Biochemist: The starting design is a 79-residue minibinder against a bacterial DUF433 domain-containing protein.

Target sequence: MEWRTYISADQNVLLGKPTVKGTRISVEHIIGLLAQGWTEKQILENHPRLTKESLQAVFSYIQECLKDGLLYSNA

Starting binder: SRNREFLKQVLKAEGFMLYEEEGSEDPEKYKRALRRFLKRSGVAKYYSEEELEELVEEAVSEVLARIRARKAAAKKAQQ

Modelled complex:
């Protein structure tokens, strides 16, 4: 999954935190919702700018961060 | 630590997504899938096997408890 199409870090958006491109929705926020048991359907219904592909990209991005030992560089 | 807690959040997210696909409430299916996920992710370089197994067990327990609670609440709301 090519997550770079969907995920960006822009200094003008949430001070450079990873977000879904073109939105102010952070990767961290989405993972938190999923960890609380939100379904893909619930997330998409409450975040109309997100797509199924952008959610898949979030998880692909996280998997790559885990592989590199860069867990959530948001300090 | 913060990294441990967020790793558990990632495991829980993976567990809920597996539930969306399979609908199973068998704890062993989730444990096997999450162990495979952790192995593929390469986090074993940063965590002991004992800590990773503890995280898997915690995540599976919390996911299944939440699913069961959600089902109970949905059943009550239909009354």
């Amino acid at each position: 999954m090519e997550w770079r199409t969907y995920i960006s870090a822009d200094q003008n958006v949430l001070l450079g935190k990873p977000t879904v491109k073109g939105t102010r929705i952070s990767v961290e926020h989405i993972i938190g919702l999923l960890a609380q048991g939100w379904t893909e359907k619930q997330i998409l219904e409450n975040h109309p700018r997100l797509t199924k592909e952008s959610l898949q990209a979030v998880f692909s991005y996280i998997q790559e961060c885990l592989k590199d030992g860069l867990l959530y560089s948001n300090a | 630590s913060r990294n441990r807690e967020f790793l558990k959040q990632v495991l829980k997210a993976e567990g809920f997504m597996l539930y969306e696909e399979e609908g199973s409430e068998d704890p062993e299916k989730y444990k096997r899938a999450l162990r495979r996920f952790l192995k593929r992710s390469g986090v074993a370089k940063y965590y002991s096997e004992e800590e990773l197994e503890e995280l898997v067990e915690e995540a599976v327990s919390e996911v299944l408890a939440r699913i069961r609670a959600r089902k109970a609440a949905a059943k009550k709301a239909q009354q």

How does the binder sit?

Structural biologist: All structures and binding effects here are computed from modelled interfaces rather than measured. The binder's first helix supplies most of the contacts. Its Phe6, Val10, Ala13 and Met17 lie along a hydrophobic surface formed by target Ile31, Leu34, Phe59 and Ile62, while its Phe16 covers the end of a target helix. From the second helix, Phe37 and Ser41 meet target Leu66. From the third, Arg66 and Arg70 hydrogen-bond to the target backbone at Gln36 and Gly37. This design is the reference until a variant betters it and takes its place.

Biochemist: Binder Phe16 rests against target Ala35, Gln36 and Gly37. What does F16I do?

Structural biologist: It is strongly disfavored by the calculation, which finds no reliable placement for the binder. A flat ring probably covers this shallow stretch better than a shorter, branched side chain can.

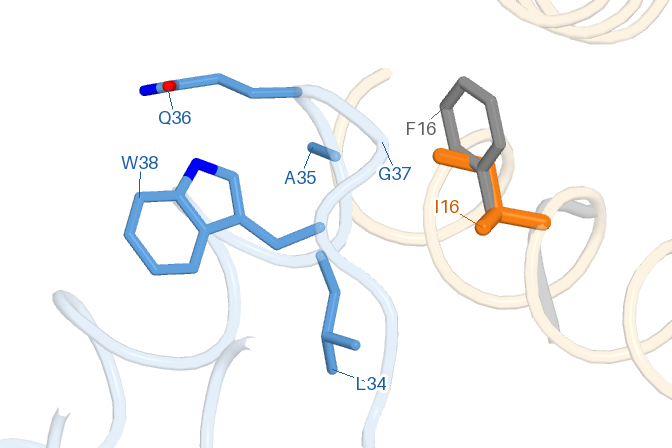
F16I overlaid on the reference pose near target Ala35, Gln36 and Gly37, with the old side chain gray, the new one orange and target residues blue. Only one of the repeated predictions is pictured each time, with dashes for its possible hydrogen bonds; the text goes by what most predictions agree on, which may be fewer bonds.

Biochemist: What about R2N+E14K+Y46E+R70Y? Binder Arg2 has no regular partner, Glu14 touches target Phe59, Tyr46 meets target Asp68 and Gly69, and Arg70 bonds to target Gly37.

Structural biologist: The modelled interface deteriorates. Lys14 still touches target Phe59 and Glu46 meets target Tyr72, but Asn2 and Tyr70 make no lasting contact. Losing the arginine's hydrogen bond may contribute, though the substitutions cannot be judged separately.

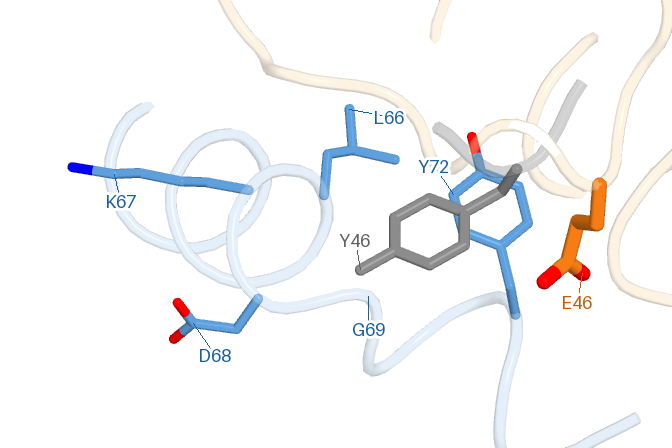
Y46E beside target Asp68, Gly69 and Tyr72.

Biochemist: Binder Lys45, in a loop, just grazes target Lys67. How does K45R fare?

Structural biologist: It is computed to be about neutral, so lysine stays. Arg45 gains a hydrogen bond to the backbone of target Lys67, but such a bond may do little more than replace one to water.

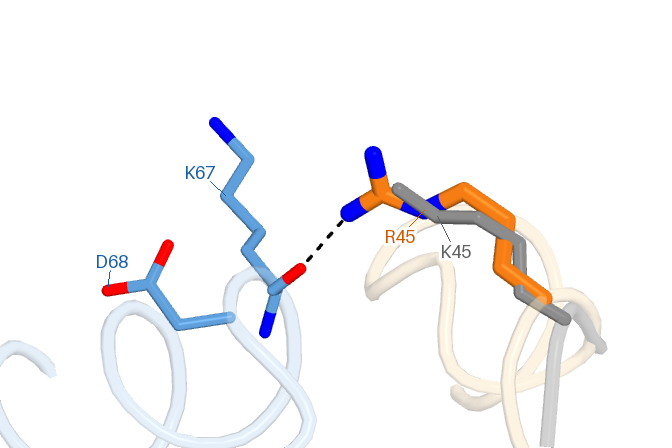
K45R with target Lys67 and Asp68.

Biochemist: And V10I, where the binder's valine contacts target Phe59 and Ile62?

Structural biologist: That is predicted to stabilize the complex, and it becomes the reference. Ile10 sits against target Ile62. Binder Asn3 gains contacts with target Leu71 and Tyr72, although binder Phe6 and Phe37 give up some packing. The extra carbon plausibly fills the hydrophobic space more fully.

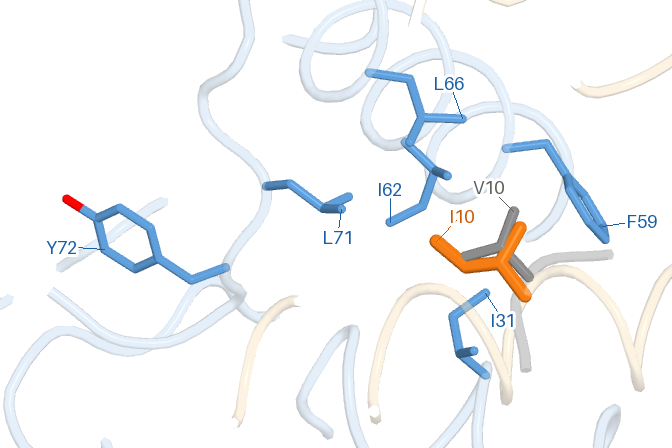
V10I among target Ile31, Phe59, Ile62 and Leu66.

Biochemist: In this reference, binder Arg66 only brushes target Gln36. What happens with R66Y?

Structural biologist: It is computed to be unfavorable. Tyr66 scarcely reaches target Gln36 and Gly37, which lose packing from binder Phe16 and Arg70, respectively. The ring may disturb its neighbors while adding little itself.

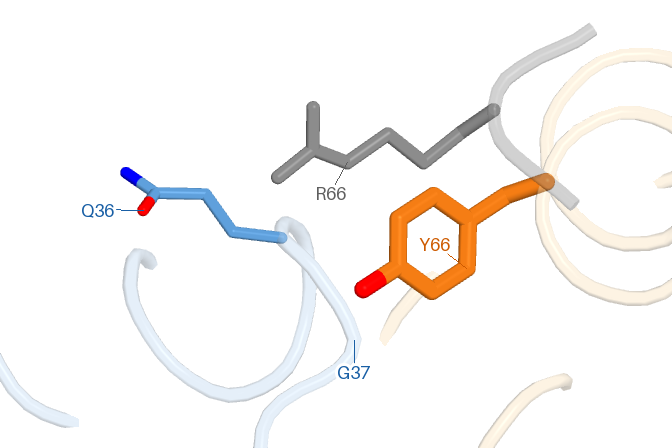
R66Y near target Gln36 and Gly37.

Biochemist: Take F16A+E20P+F37L+R70F. Binder Phe16 and Arg70 meet the target around Gln36 and Gly37, Glu20 touches target Thr39, and Phe37 touches target Leu66.

Structural biologist: The combination is predicted to destabilize the complex greatly, and no dependable binding mode emerges. It removes two interface rings and puts proline into a helix, any of which could be costly.

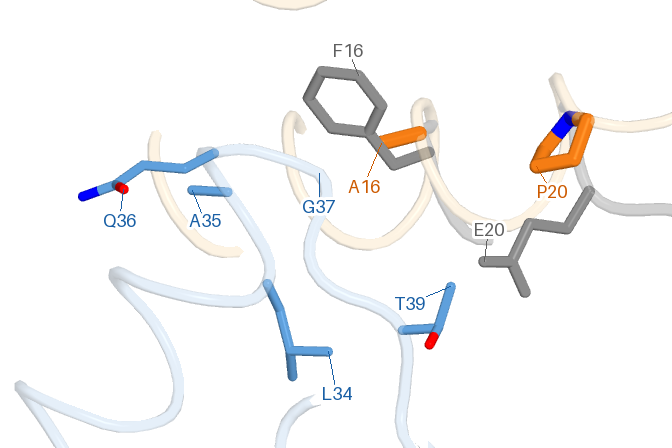
F16A+E20P overlaid on the reference pose, with target Ala35, Gln36, Gly37 and Thr39.

Biochemist: Binder Ile10 lies against target Ile62. What does I10T give?

Structural biologist: The modelled interface deteriorates sharply, leaving the binder's position uncertain. Threonine is close to valine in size, and valine is accommodated here, so the likely trouble is burying a hydroxyl among hydrophobic side chains.

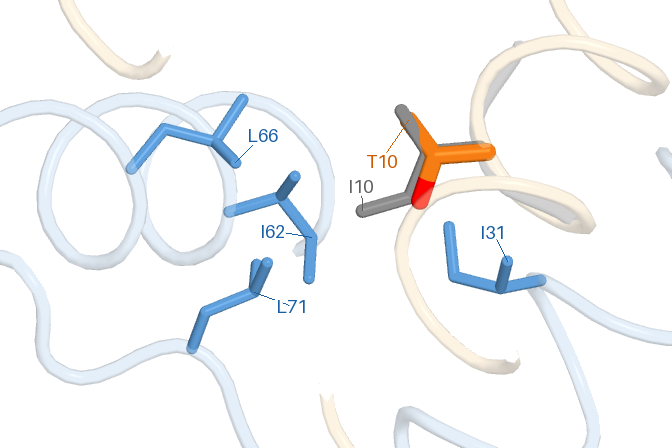
I10T overlaid on the reference pose among target Ile31, Ile62, Leu66 and Leu71.

Biochemist: And A13G? The binder's alanine touches target Leu34.

Structural biologist: It is computed to be highly unfavorable, with no trustworthy arrangement of the two chains. Glycine removes the contacting methyl group and tends to loosen helices, and both effects may matter.

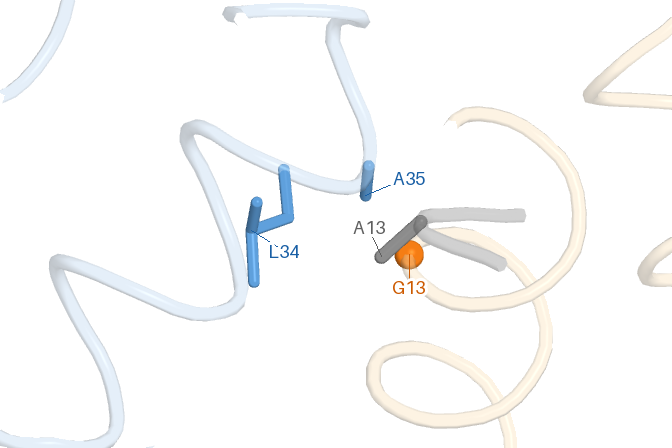
A13G next to target Leu34 and Ala35.

Biochemist: Binder Phe37 leans on target Leu66. How does F37S come out?

Structural biologist: It is heavily disfavored by the calculation, and the binder cannot be placed with confidence. A small polar serine presumably leaves a gap beside that leucine and may also weaken packing between the binder's helices.

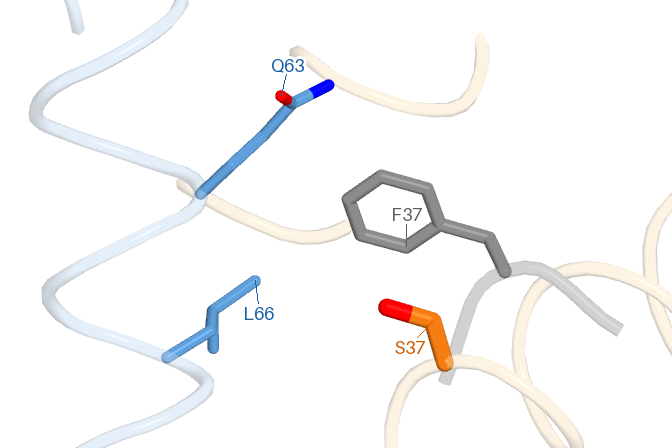
F37S with target Gln63 and Leu66.

Biochemist: Consider N3P+I10V+R40D+V43A. Binder Asn3 bonds to the backbone of target Leu71 and Tyr72, Ile10 meets target Ile62, Arg40 has no consistent partner, and Val43 grazes target Leu66.

Structural biologist: Predicted stability is essentially unchanged, so the reference stands. Pro3 loses those hydrogen bonds, Val10 keeps its partner, and Asp40 and Ala43 lightly touch target Lys67 and Tyr72, respectively. Since valine alone is less favored than isoleucine at position 10, gains and losses may be cancelling.

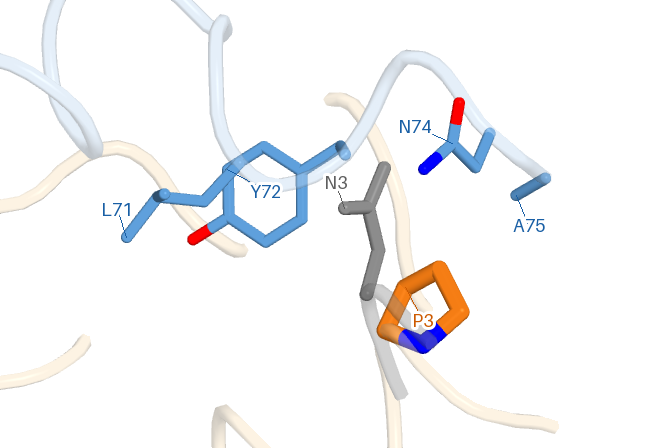
N3P near target Leu71, Tyr72 and Asn74.

Biochemist: Binder Leu7 makes only glancing contact with target Leu66. What about L7F?

Structural biologist: It is predicted to destabilize the complex markedly. Phe7 does pack against target Leu66 and Tyr72, while binder Asn3 loses its packing on that tyrosine. The contacts do not explain so large a penalty, though crowding is possible.

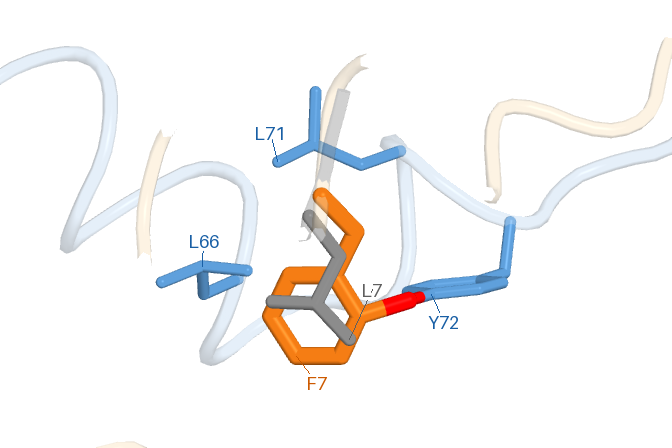
L7F beside target Leu66, Leu71 and Tyr72.

Biochemist: Binder Phe6 nestles among target Glu28, Ile31 and Ile62. What does F6L do?

Structural biologist: The modelled interface deteriorates severely. Of those target residues, Leu6 keeps only Ile31, suggesting that leucine lacks the reach and flat surface to span this site.

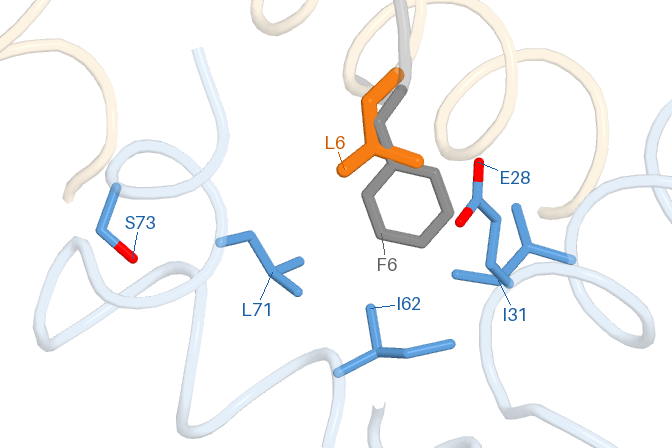
F6L among target Glu28, Ile31 and Ile62.

Biochemist: And L7Y+F16L+M17I+K45Q? Binder Leu7 and Lys45 skim target Leu66 and Lys67, respectively, Phe16 covers target Ala35 through Gly37, and Met17 meets target Phe59.

Structural biologist: This variant is computed to be very unfavorable and has no well-defined bound position. That echoes the single substitutions that put a ring at position 7 or remove one at 16, but the cause here is not isolated.

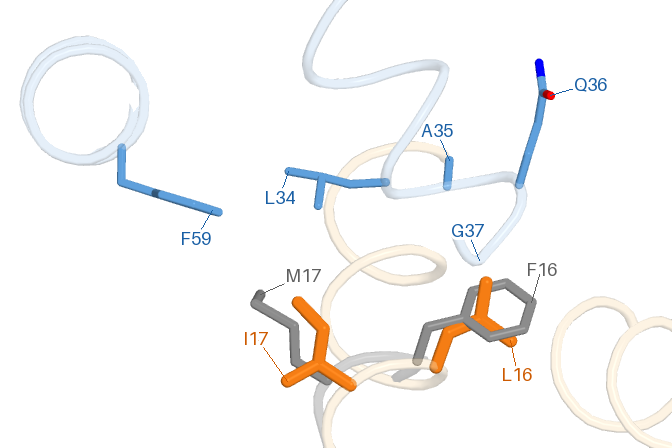
F16L+M17I overlaid on the reference pose near target Ala35, Gln36, Gly37 and Phe59.

Biochemist: What about R40D alone? Arg40, in the binder's second helix, has no persistent target contact.

Structural biologist: It is favored by the calculation and joins V10I in the reference. Asp40 has no persistent contact either, and binder Asn3 loses packing on target Tyr72, so the contacts do not explain the gain. A negative charge might ease repulsion within this lysine- and arginine-rich helix.

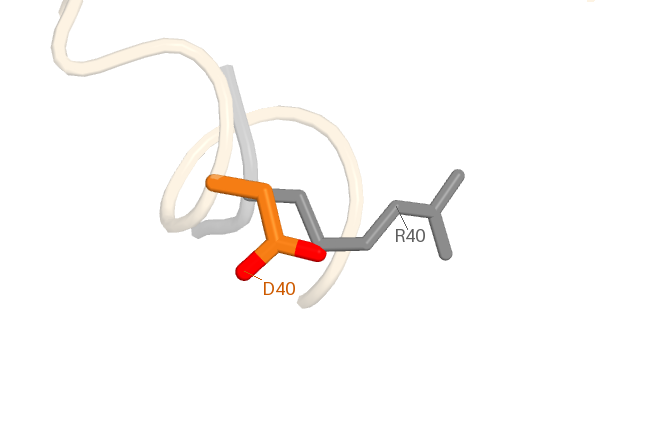
R40D, with no target residue close enough to be drawn.

Biochemist: Binder Phe6 now touches target Tyr72 as well as Glu28, Ile31 and Ile62. How does F6M fare?

Structural biologist: It is predicted to destabilize the complex substantially. Met6 merely brushes target Leu71, and new contacts from binder Asn3 and Tyr46 to target Tyr72 do not compensate. A flexible chain seems a poor replacement for the broad ring.

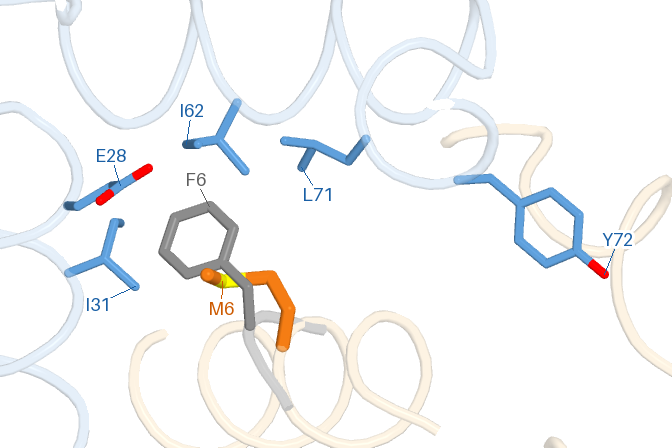
F6M with target Glu28, Ile31, Ile62, Leu71 and Tyr72.

Biochemist: Take A13W+F16W+S41V+R70Q. Binder Ala13 touches target Leu34, Phe16 covers target Ala35 through Gly37, and Arg70 bonds to that glycine. Ser41 meets target Leu66 and shares a backbone hydrogen bond with target Lys67.

Structural biologist: The set is strongly disfavored by the calculation, and no convincing complex results. Tryptophan may be too bulky, particularly in place of alanine, but the blame cannot be assigned to one substitution.

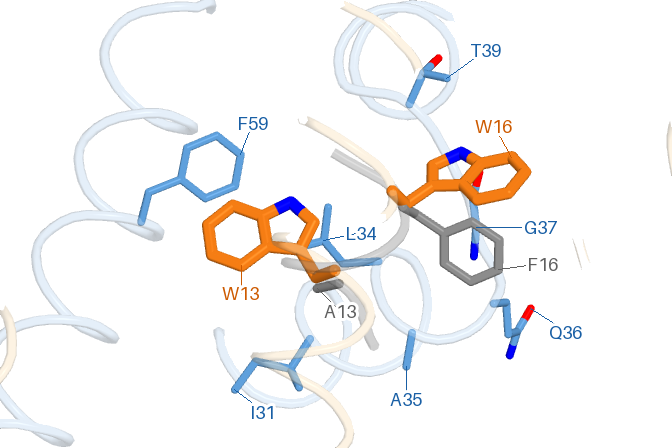
A13W+F16W near target Leu34, Ala35, Gln36 and Gly37.

Biochemist: Binder Met17 rests on target Phe59. What does M17F change?

Structural biologist: The computed effect is roughly neutral, and methionine is retained. Phe17 touches both Leu34 and Phe59 of the target, and more contacts appear around target Tyr72. The position appears to accept either hydrophobic side chain, and extra contacts need not raise predicted affinity.

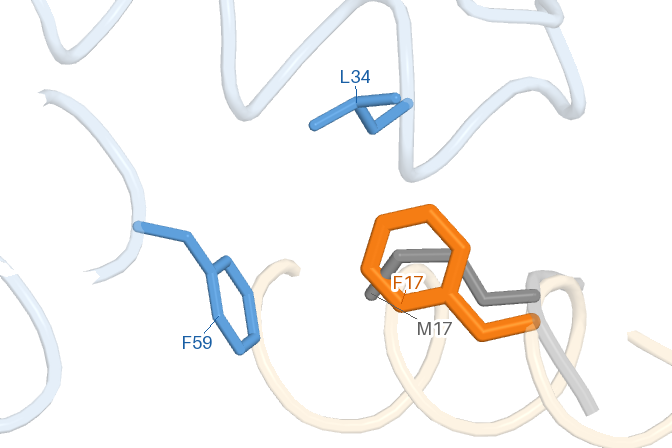
M17F beside target Leu34 and Phe59.

Biochemist: And F6Y, which adds a hydroxyl to the binder ring touching target Glu28, Ile31, Ile62 and Tyr72?

Structural biologist: It is computed to be strongly unfavorable. Tyr6 keeps target Glu28 and Ile31 and meets Leu71, but loses Ile62 and Tyr72. The hydroxyl probably fits poorly in this largely nonpolar site and displaces the ring.

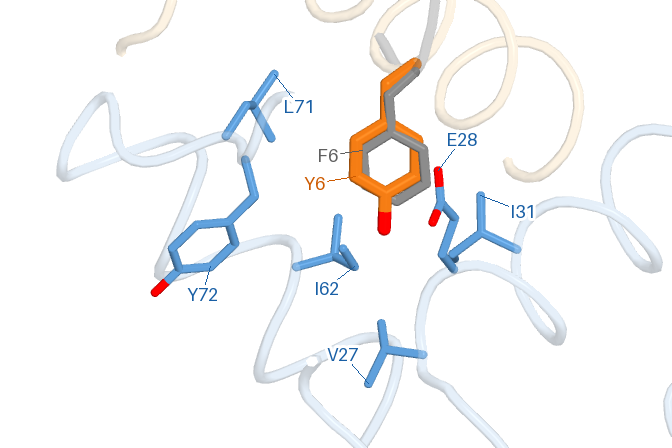
F6Y among target Glu28, Ile31, Ile62 and Leu71.

Biochemist: What about E14Y+E25V+S41V+V43A? In the reference, binder Glu14 and Glu25 have no regular partners, Ser41 engages target Leu66 and Lys67, and Val43 grazes target Leu66.

Structural biologist: The modelled interface improves greatly, making this the reference. Tyr14 lies against target Phe59. Val41 contacts target Leu66 and Lys67, and its backbone hydrogen-bonds to target Tyr72. Ala43 just reaches that tyrosine, while Val25 has no steady partner. Binder Ser1 and Asn3 also gain backbone hydrogen bonds with target Asn74 and Tyr72, respectively.

Broader hydrophobic coverage and a better-seated target tail could explain the gain, but no single substitution can take the credit. S41V also appears in a strongly disfavored variant and V43A in a neutral one, which shows how little a combination reveals about each member.

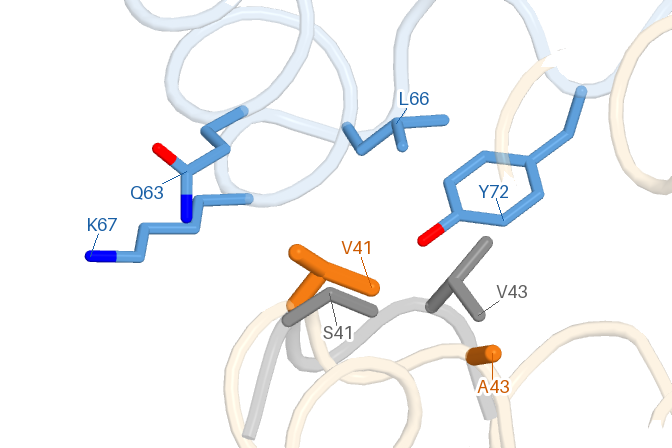
S41V+V43A with target Gln63, Leu66, Lys67 and Tyr72.

Biochemist: Which design comes out best overall?

Structural biologist: That one, carrying V10I+E14Y+E25V+R40D+S41V+V43A. It is computed to be far more favorable than the start, and its interface is predicted with confidence.

Final binder: SRNREFLKQILKAYGFMLYEEEGSVDPEKYKRALRRFLKDVGAAKYYSEEELEELVEEAVSEVLARIRARKAAAKKAQQ

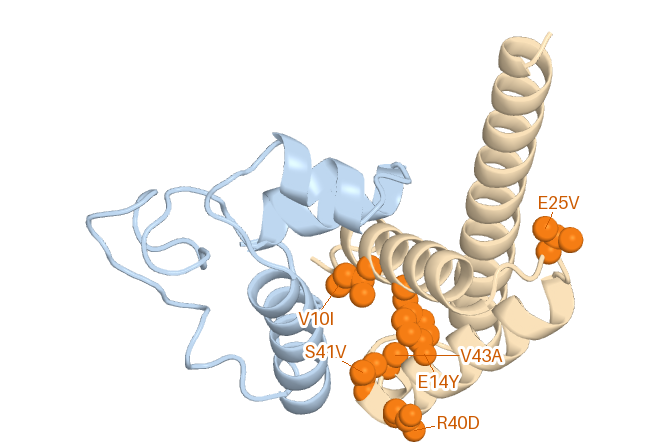
The whole final complex, with the target pale blue, the binder pale orange and side chains that differ from the start as orange spheres.

Biochemist: So what does this target want from a binder?

Structural biologist: The predictions favor a helix with a closely fitted hydrophobic face. Binder position 6 calls for phenylalanine against target Ile31 and Ile62, as leucine, methionine and tyrosine all fall far short. Position 10 prefers isoleucine to valine, Ala13 suits target Leu34, and Phe16 covers target Ala35 through Gly37. Against target Phe59, position 17 accepts methionine or phenylalanine, while binder Phe37 covers target Leu66 from the second helix.

Around that core, the predictions favor aspartate over arginine at binder position 40, and Tyr14, Val25, Val41 and Ala43 as a group. The best model also holds the target's tail through binder Ser1 and Asn3, and the backbone of target Gln36 and Gly37 through binder Arg66 and Arg70.

They argue against small polar residues at binder positions 10 and 37, glycine at 13, isoleucine at 16, and an aromatic ring at 7 or 66. At the core, the shape of a side chain appears to matter as much as its hydrophobicity.